# Fitting a nanobody to a charged helix on a CoA-binding protein

A helix that mixes charged and oily side chains poses an awkward chemical problem. A binder gains by covering the oily ones, but in doing so it strips water from the charges next door, which then need new partners. Our target, a CoA-binding protein from a Chloroflexota bacterium, presents such a helix near its N-terminus.

Target sequence: MSTLGVILQDLARDFLAQKRIAIVGVTRDEKGWGRTLYDEFKKRGYDTYAINPARALPKIQCYGSLRELPMKPDGVLLAVPPNVTDQVVREIAELGIPRVWMHRSGGAGAVSEAAIQFCREKNIAVVYGVCPFMYLQPQGFGHKLHYTFAKWFGALPQGA

Starting nanobody: EVQLVESGGGLVQPGGSLRLSCVGSGRTFSKYFMGWYRQAPGQEPEFLARITDSGYTFYADSVKGRFTISRDLAKSTVYLQMDYLKPEDTAVYYCNAVSPTTLTEAWGQGTQVTVSS

Backbone model:
């Protein structure tokens, strides 16, 4: 009846229904995915926290790590390479954060199979291999095109 | 391991309403995503509605505005309220539970809904 892809859609919708979201991988690159995600989540009214070890980003408050956040987030969105994902999911587990989204818009993105397995062992709900914009209400024509291209070129998660 | 039992199916006239119930066994009912699917003979199963462990609900476009999922955690029960029923709603309706962390599923046995004059 259900496939992994259907279950991942349910998890994605649940993640996006939360209020406090931390985004790891927000950098100085205003056109990078981390910054794009941060700006969009802020615009949509989420309590959005930028995580960057440098702690210094133009025009946005950021924190050096998840441990520095004033309140535990409901979920963490990873816009980092997979080897960084491996490190951050351990911190997520230590802090008892229940939800992780490993971003992907092309290539591997933030997805690490080892990190997925670690999250499952630690009872952390994991969304992987998709872009959050596919599940947010479209507010611009470009988001529809991105979803279409991602599906066409195989960026969406494969079924079990 | 959660076990699910649906009830409330039956025969109803077009335009009528019906409420399905799904009772879950087990102490962790609140930790599951609960949902409803249906399958008519010779058709693929169709997702209808979901309620997540945080209480967020969403629906298939085909039933949005007519069907409502809800739950009563004290009774370990999830409901599907179906309004403005049509003959094409005729199907076996299944309750479903999914663990959001292990991705394991449980299904009920199904309950028949028939919409006919």

Every structure and every effect on binding here comes from computation, not from measurement. Residues are numbered sequentially along each chain, without an antibody numbering scheme.

The target helix carries hydrophobic Val6, Ile7 and Leu11 among charged Asp10, Arg13 and Asp14, with Asn123, Ile124 and Ala125 nearby. Each step mutates the baseline, meaning the best nanobody so far, and is compared with it.

## Step 1: F33S and P100I

Q: What happens with serine at CDR1 position 33 and isoleucine at CDR3 position 100?

A: Predicted binding is much weaker. The binder's Phe33 rests against target Asp10, Leu11 and Asp14, while its Pro100 only grazes target Leu11 and Ala125. The mutant cannot be placed reliably, and either the lost aromatic surface or the altered loop could be responsible.

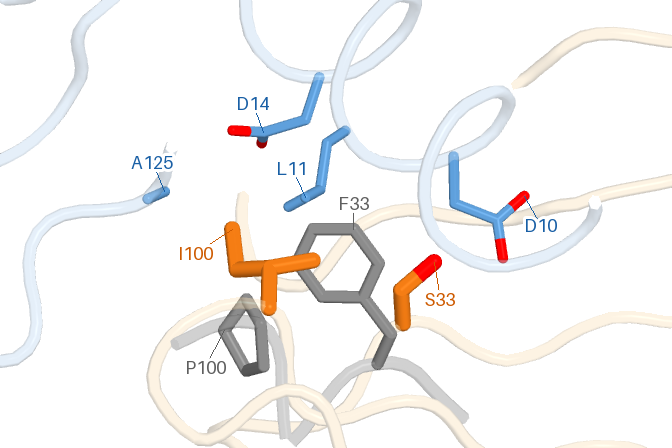
F33S and P100I, with old side chains in gray, new ones in orange, and target Asp10, Leu11, Asp14 and Ala125 in blue. Dashes in these pictures mark polar contacts in a single prediction; the description keeps to bonds found in a majority of the models.

## Step 2: P100L

Q: How does changing Pro100 alone, to leucine, fare?

A: It is predicted to be strongly deleterious, and no dependable complex emerges. Since the proline makes so little contact, its value may lie in restricting the backbone and shaping CDR3. That would fit the isoleucine variant too.

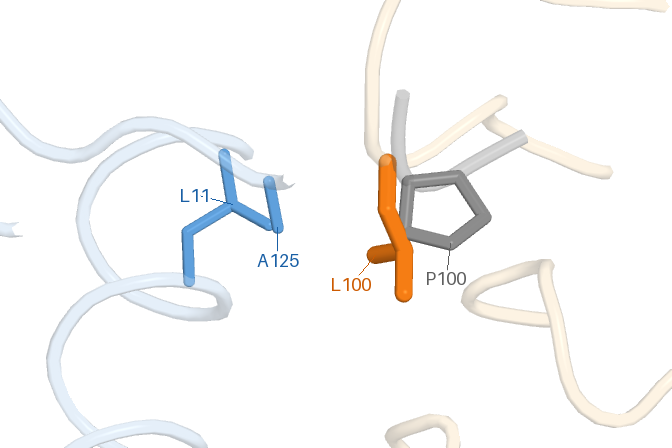
P100L beside target Leu11 and Ala125.

## Step 3: Y56V and F58H

Q: What if two CDR2 aromatics become valine and histidine?

A: The pair is computed to be favorable and joins the baseline. Val56 covers target Arg13 and Ala17, as the tyrosine did. Phe58 lay against target Asp10 and Arg13, whereas His58 keeps the Arg13 contact and adds a hydrogen bond to it, which a phenyl ring cannot offer.

In the binder's framework, Phe47 gains contact with target Val6, and Tyr37 loses its hydrogen bond to target Ser2. A polar ring plausibly suits this charged patch, but neither mutation can be credited alone.

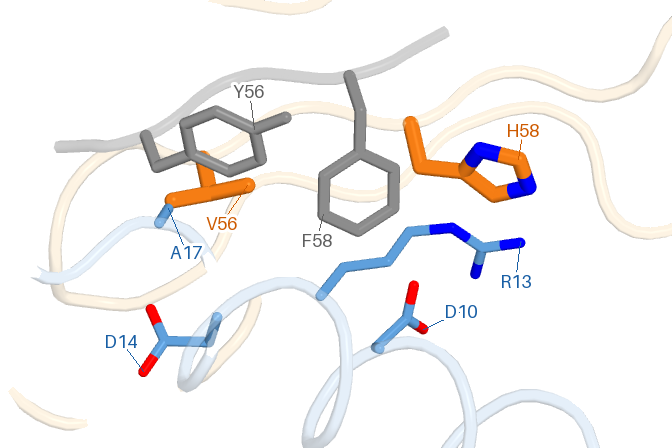
Y56V and F58H with target Asp10, Arg13, Asp14 and Ala17.

## Step 4: R50K

Q: What does exchanging CDR2 Arg50 for lysine do?

A: It is predicted to weaken binding greatly. Arg50 lies against target Asp10 and forms a salt bridge with it, while the lysine variant has no trustworthy placement. Positive charge alone seems insufficient, so arginine's reach and flat, multi-donor tip may matter.

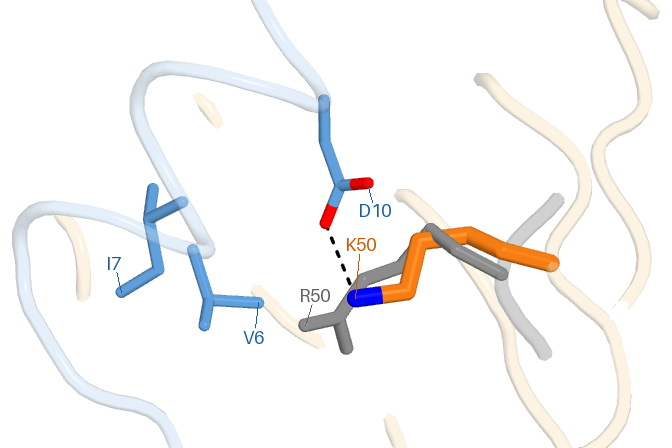
R50K near target Val6, Ile7 and Asp10.

## Step 5: V56Y and T101R

Q: What follows from restoring Tyr56 while putting arginine at CDR3 position 101?

A: The combination is computed to be very unfavorable. In the baseline, Val56 touches target Arg13 and Ala17, and Thr101 hydrogen-bonds to target Asn123 and touches Ile124. The new contacts are uncertain. Arginine may crowd that loop, but its effect cannot be separated from the tyrosine's.

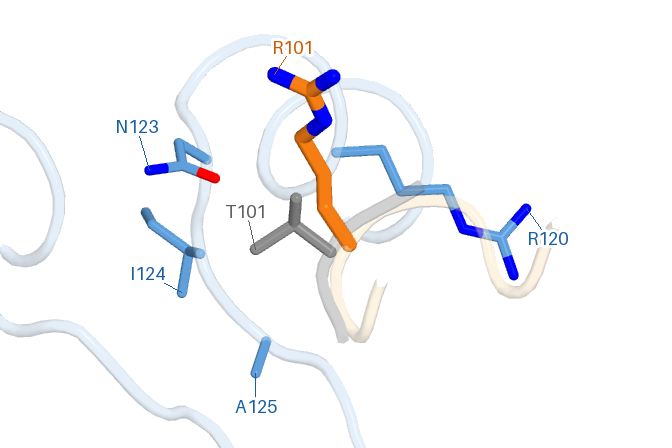
T101R with target Arg120, Asn123, Ile124 and Ala125.

## Step 6: F33Y

Q: How does adding a hydroxyl to the binder's Phe33 play out?

A: Predicted binding is stronger, and Tyr33 is carried forward. The ring still meets target Asp10, Leu11 and Asp14. The new contacts come from the binder's His58, which now touches and hydrogen-bonds to target Asp10. Tyrosine may preserve the aromatic fit while subtly resettling its neighbors.

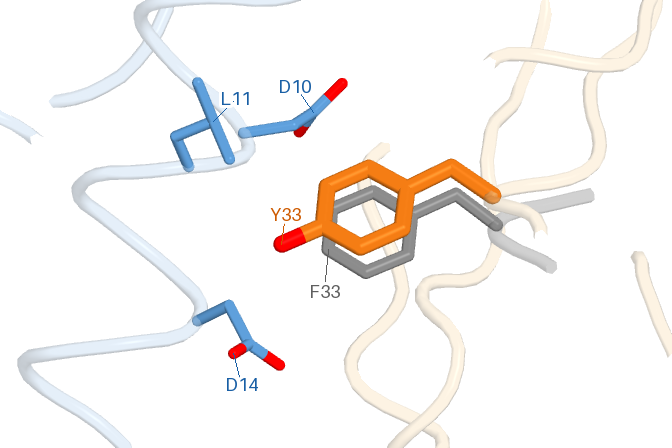
F33Y against target Asp10, Leu11 and Asp14.

## Step 7: T101V

Q: What if CDR3 Thr101 becomes valine, similar in shape but nonpolar?

A: The mutation is predicted to be neutral, so threonine stays. Contact shifts from target Asn123, Ile124 and Ala125 to Arg120 and Asn123, and the binder's Leu103 settles against target Leu11. This looks like an even trade, suggesting that the hydroxyl is dispensable.

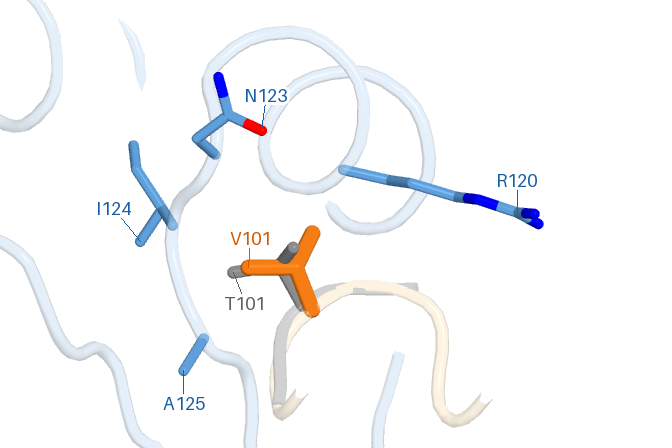
T101V among target Arg120, Asn123, Ile124 and Ala125.

## Step 8: D53L and E105D

Q: What comes of replacing a CDR2 acid with leucine and shortening a CDR3 acid?

A: Together they are predicted to weaken binding sharply, leaving the bound arrangement unresolved. The binder's Asp53 sits near the like charge of target Asp14, so removing it looks attractive on paper. Its Glu105, however, hydrogen-bonds to target Thr3 and leans on Ile7, and aspartate may fall short of both. Either mutation could carry the cost.

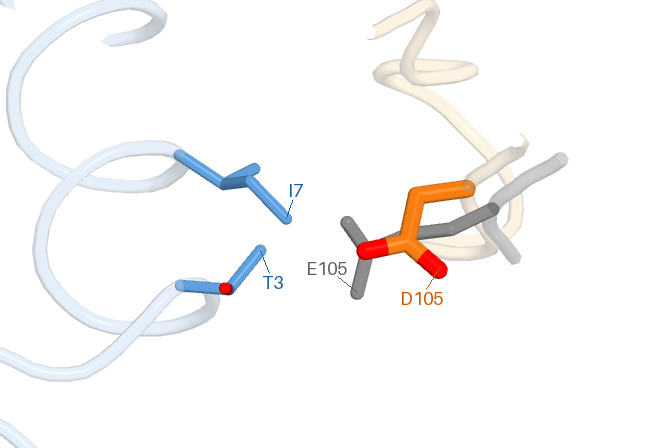
E105D beside target Thr3 and Ile7.

## Step 9: T57L

Q: What is the effect of leucine in place of CDR2 Thr57?

A: It is predicted to be beneficial, and Leu57 enters the baseline. Neither side chain makes a lasting contact with the target, so the contacts do not explain the gain.

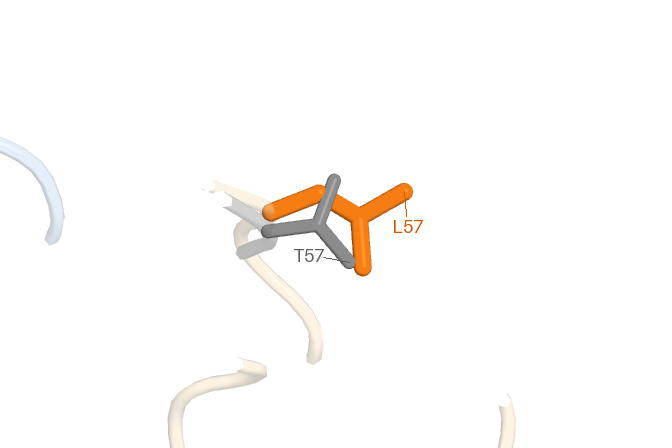
T57L, with no target residue close enough to be drawn.

## Step 10: S54T

Q: How does the design respond when CDR2 Ser54 gains a methyl group?

A: Predicted binding is far weaker. Ser54 hydrogen-bonds to target Asp14 and Gln18. Threonine retains the hydroxyl yet yields no reliable complex, perhaps because its branch crowds the site or turns the hydroxyl away.

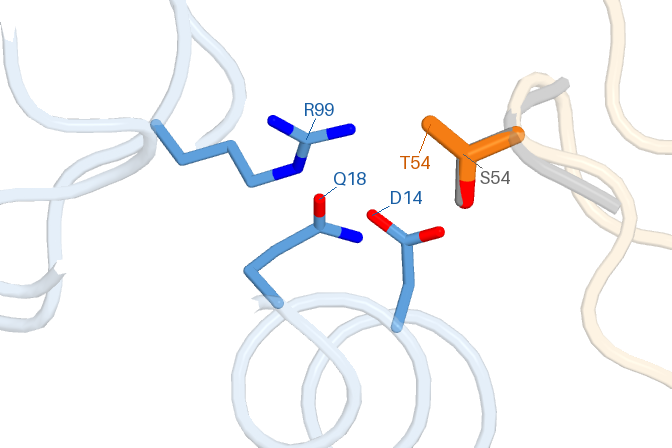
S54T laid onto the earlier design's pose, with target Asp14, Gln18 and Arg99.

## Step 11: R50I

Q: What about hydrophobic isoleucine at binder position 50?

A: This is computed to be highly unfavorable. The variant's position on the target is unclear, but isoleucine cannot reproduce the salt bridge to target Asp10, which probably leaves that acid short of a partner.

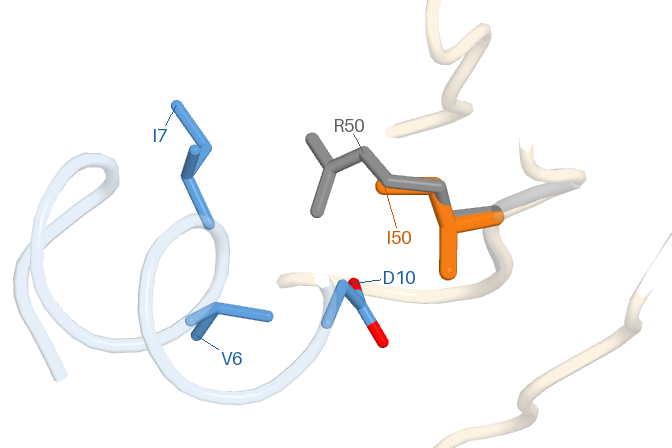
R50I laid onto the earlier design's pose, with target Val6, Ile7 and Asp10.

## Step 12: L103I and E105K

Q: What happens when CDR3 takes isoleucine at 103 and a reversed charge at 105?

A: The pair is predicted to be severely deleterious. Leu103 only brushes target Leu4, Ile7, Leu8 and Leu11, whereas Glu105 engages target Thr3 and Ile7. Lysine cannot accept a hydrogen bond as glutamate does, a possible cause, though two mutations and no credible structure leave the question open.

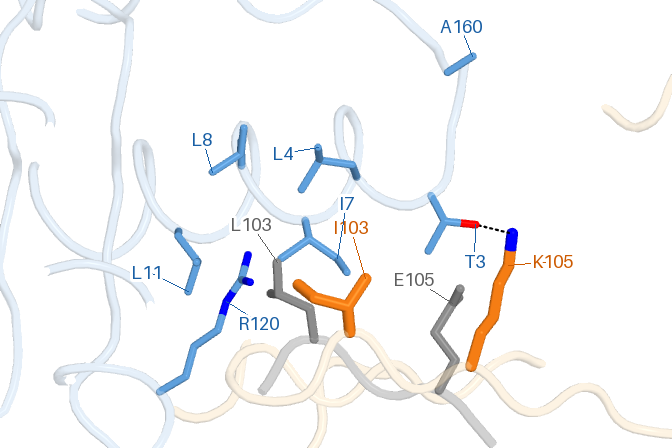
L103I and E105K with target residues including Thr3, Leu4, Ile7, Leu8 and Leu11.

## Step 13: T101V

Q: How does valine at 101 behave now that the baseline carries Leu57?

A: Predicted binding is essentially unchanged, and Thr101 remains. Valine again trades target Ile124 and Ala125 for Arg120 while keeping Asn123. The binder's Pro45 also picks up target Met1, with no evident net benefit.

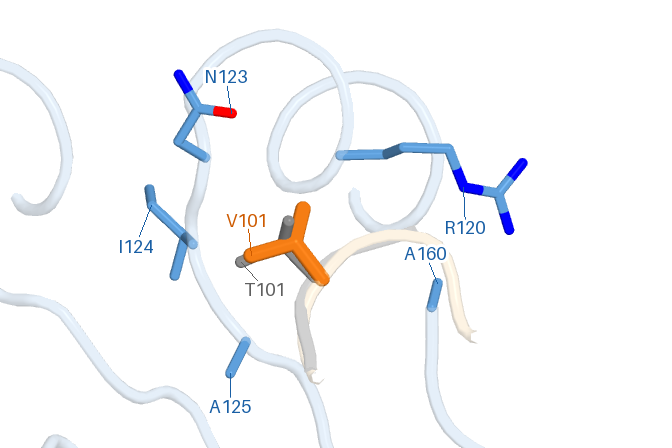
T101V with target Arg120, Asn123, Ile124, Ala125 and Ala160.

## Step 14: S54L and T101S

Q: What do leucine at CDR2 position 54 and serine at CDR3 position 101 do together?

A: They are predicted to weaken binding drastically, and the model settles on no clear arrangement. Leucine cannot make Ser54's hydrogen bonds to target Asp14 and Gln18, and Ser101 offers less surface to target residues 123 to 125. The S54T result makes position 54 a suspect, but this step does not isolate it.

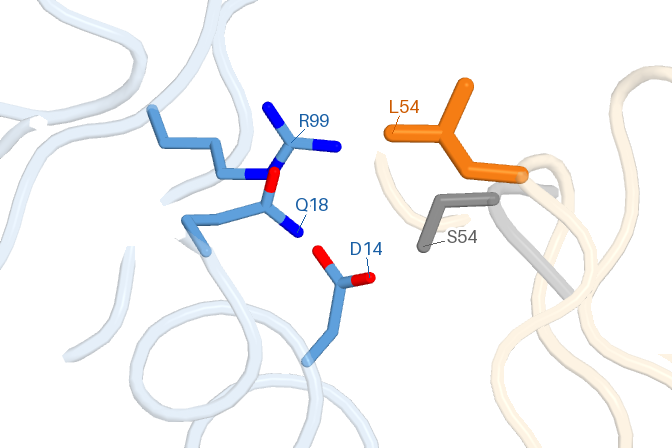
S54L near target Asp14, Gln18 and Arg99.

## Step 15: E105I

Q: What if CDR3 Glu105 alone changes, to isoleucine?

A: The mutation is computed to be strongly unfavorable, with no dependable new contacts to inspect. Isoleucine could in principle cover target Ile7, but its side chain cannot hydrogen-bond to Thr3. A need for both glutamate's length and its carboxylate would fit the aspartate and lysine variants as well.

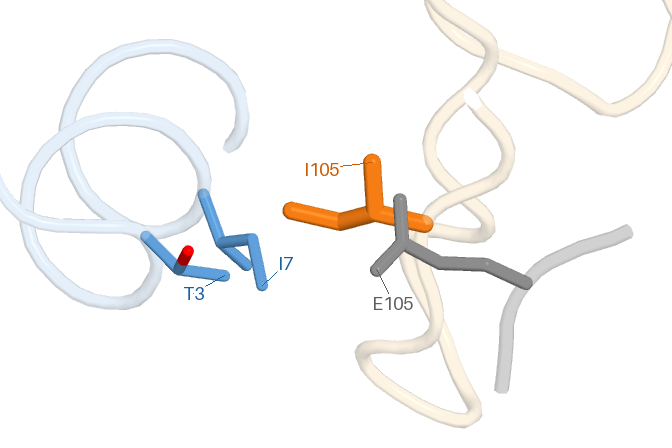
E105I beside target Thr3 and Ile7.

## Step 16: R50L

Q: How does leucine compare with the binder's Arg50?

A: Predicted binding is much weaker, and the complex is poorly defined. Leucine has no charge to offer target Asp10. Alongside the lysine and isoleucine results, this points to a preference for arginine's particular charge and geometry.

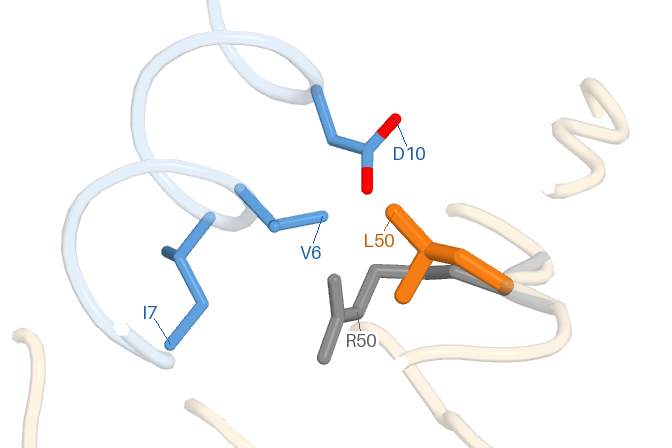
R50L laid onto the earlier design's pose, with target Val6, Ile7 and Asp10.

## The resulting design: F33Y, Y56V, T57L and F58H

The best design is the baseline reached in step 9. Its predicted binding is far stronger than the starting nanobody's, and its interface is modelled with confidence.

Final sequence: EVQLVESGGGLVQPGGSLRLSCVGSGRTFSKYYMGWYRQAPGQEPEFLARITDSGVLHYADSVKGRFTISRDLAKSTVYLQMDYLKPEDTAVYYCNAVSPTTLTEAWGQGTQVTVSS

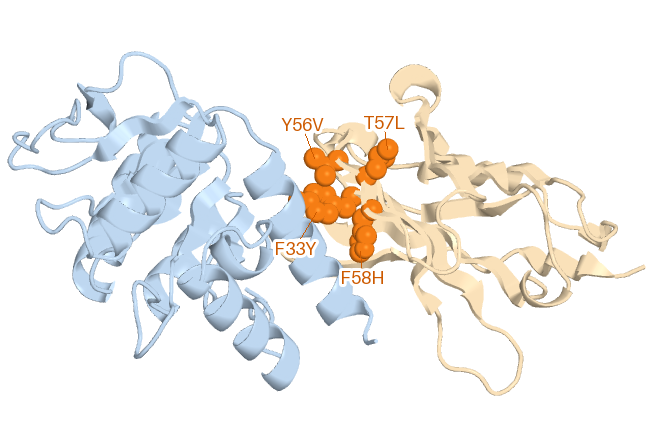
The whole final complex, with the target pale blue, the binder pale orange and the side chains that differ from the start as orange spheres.

## What this target wants from a binder

The predictions favor closely matched polar partners for the helix's charges. Target Asp10 takes a salt bridge from Arg50 and a hydrogen bond from His58, which also bonds to target Arg13. Target Asp14 takes the small hydroxyl side chains of Thr52 and Ser54, with the serine also reaching target Gln18.

Around this center, the favored binder has an aromatic ring at 33, preferably tyrosine, and a glutamate at 105 spanning target Thr3 and Ile7. Its Phe47, Val98 and Val56 cover target Val6, Ile7 and Ala17, respectively. Leucine at 57 is favored without steady contact, and position 101 accepts either threonine or valine.

The predictions argue against replacing the binder's Arg50, enlarging Ser54, making Glu105 hydrophobic or exchanging Pro100 for a bulky aliphatic residue. Even conservative mutations at 50 and 54 carry a large predicted cost, so shape and reach appear to matter as much as chemical class.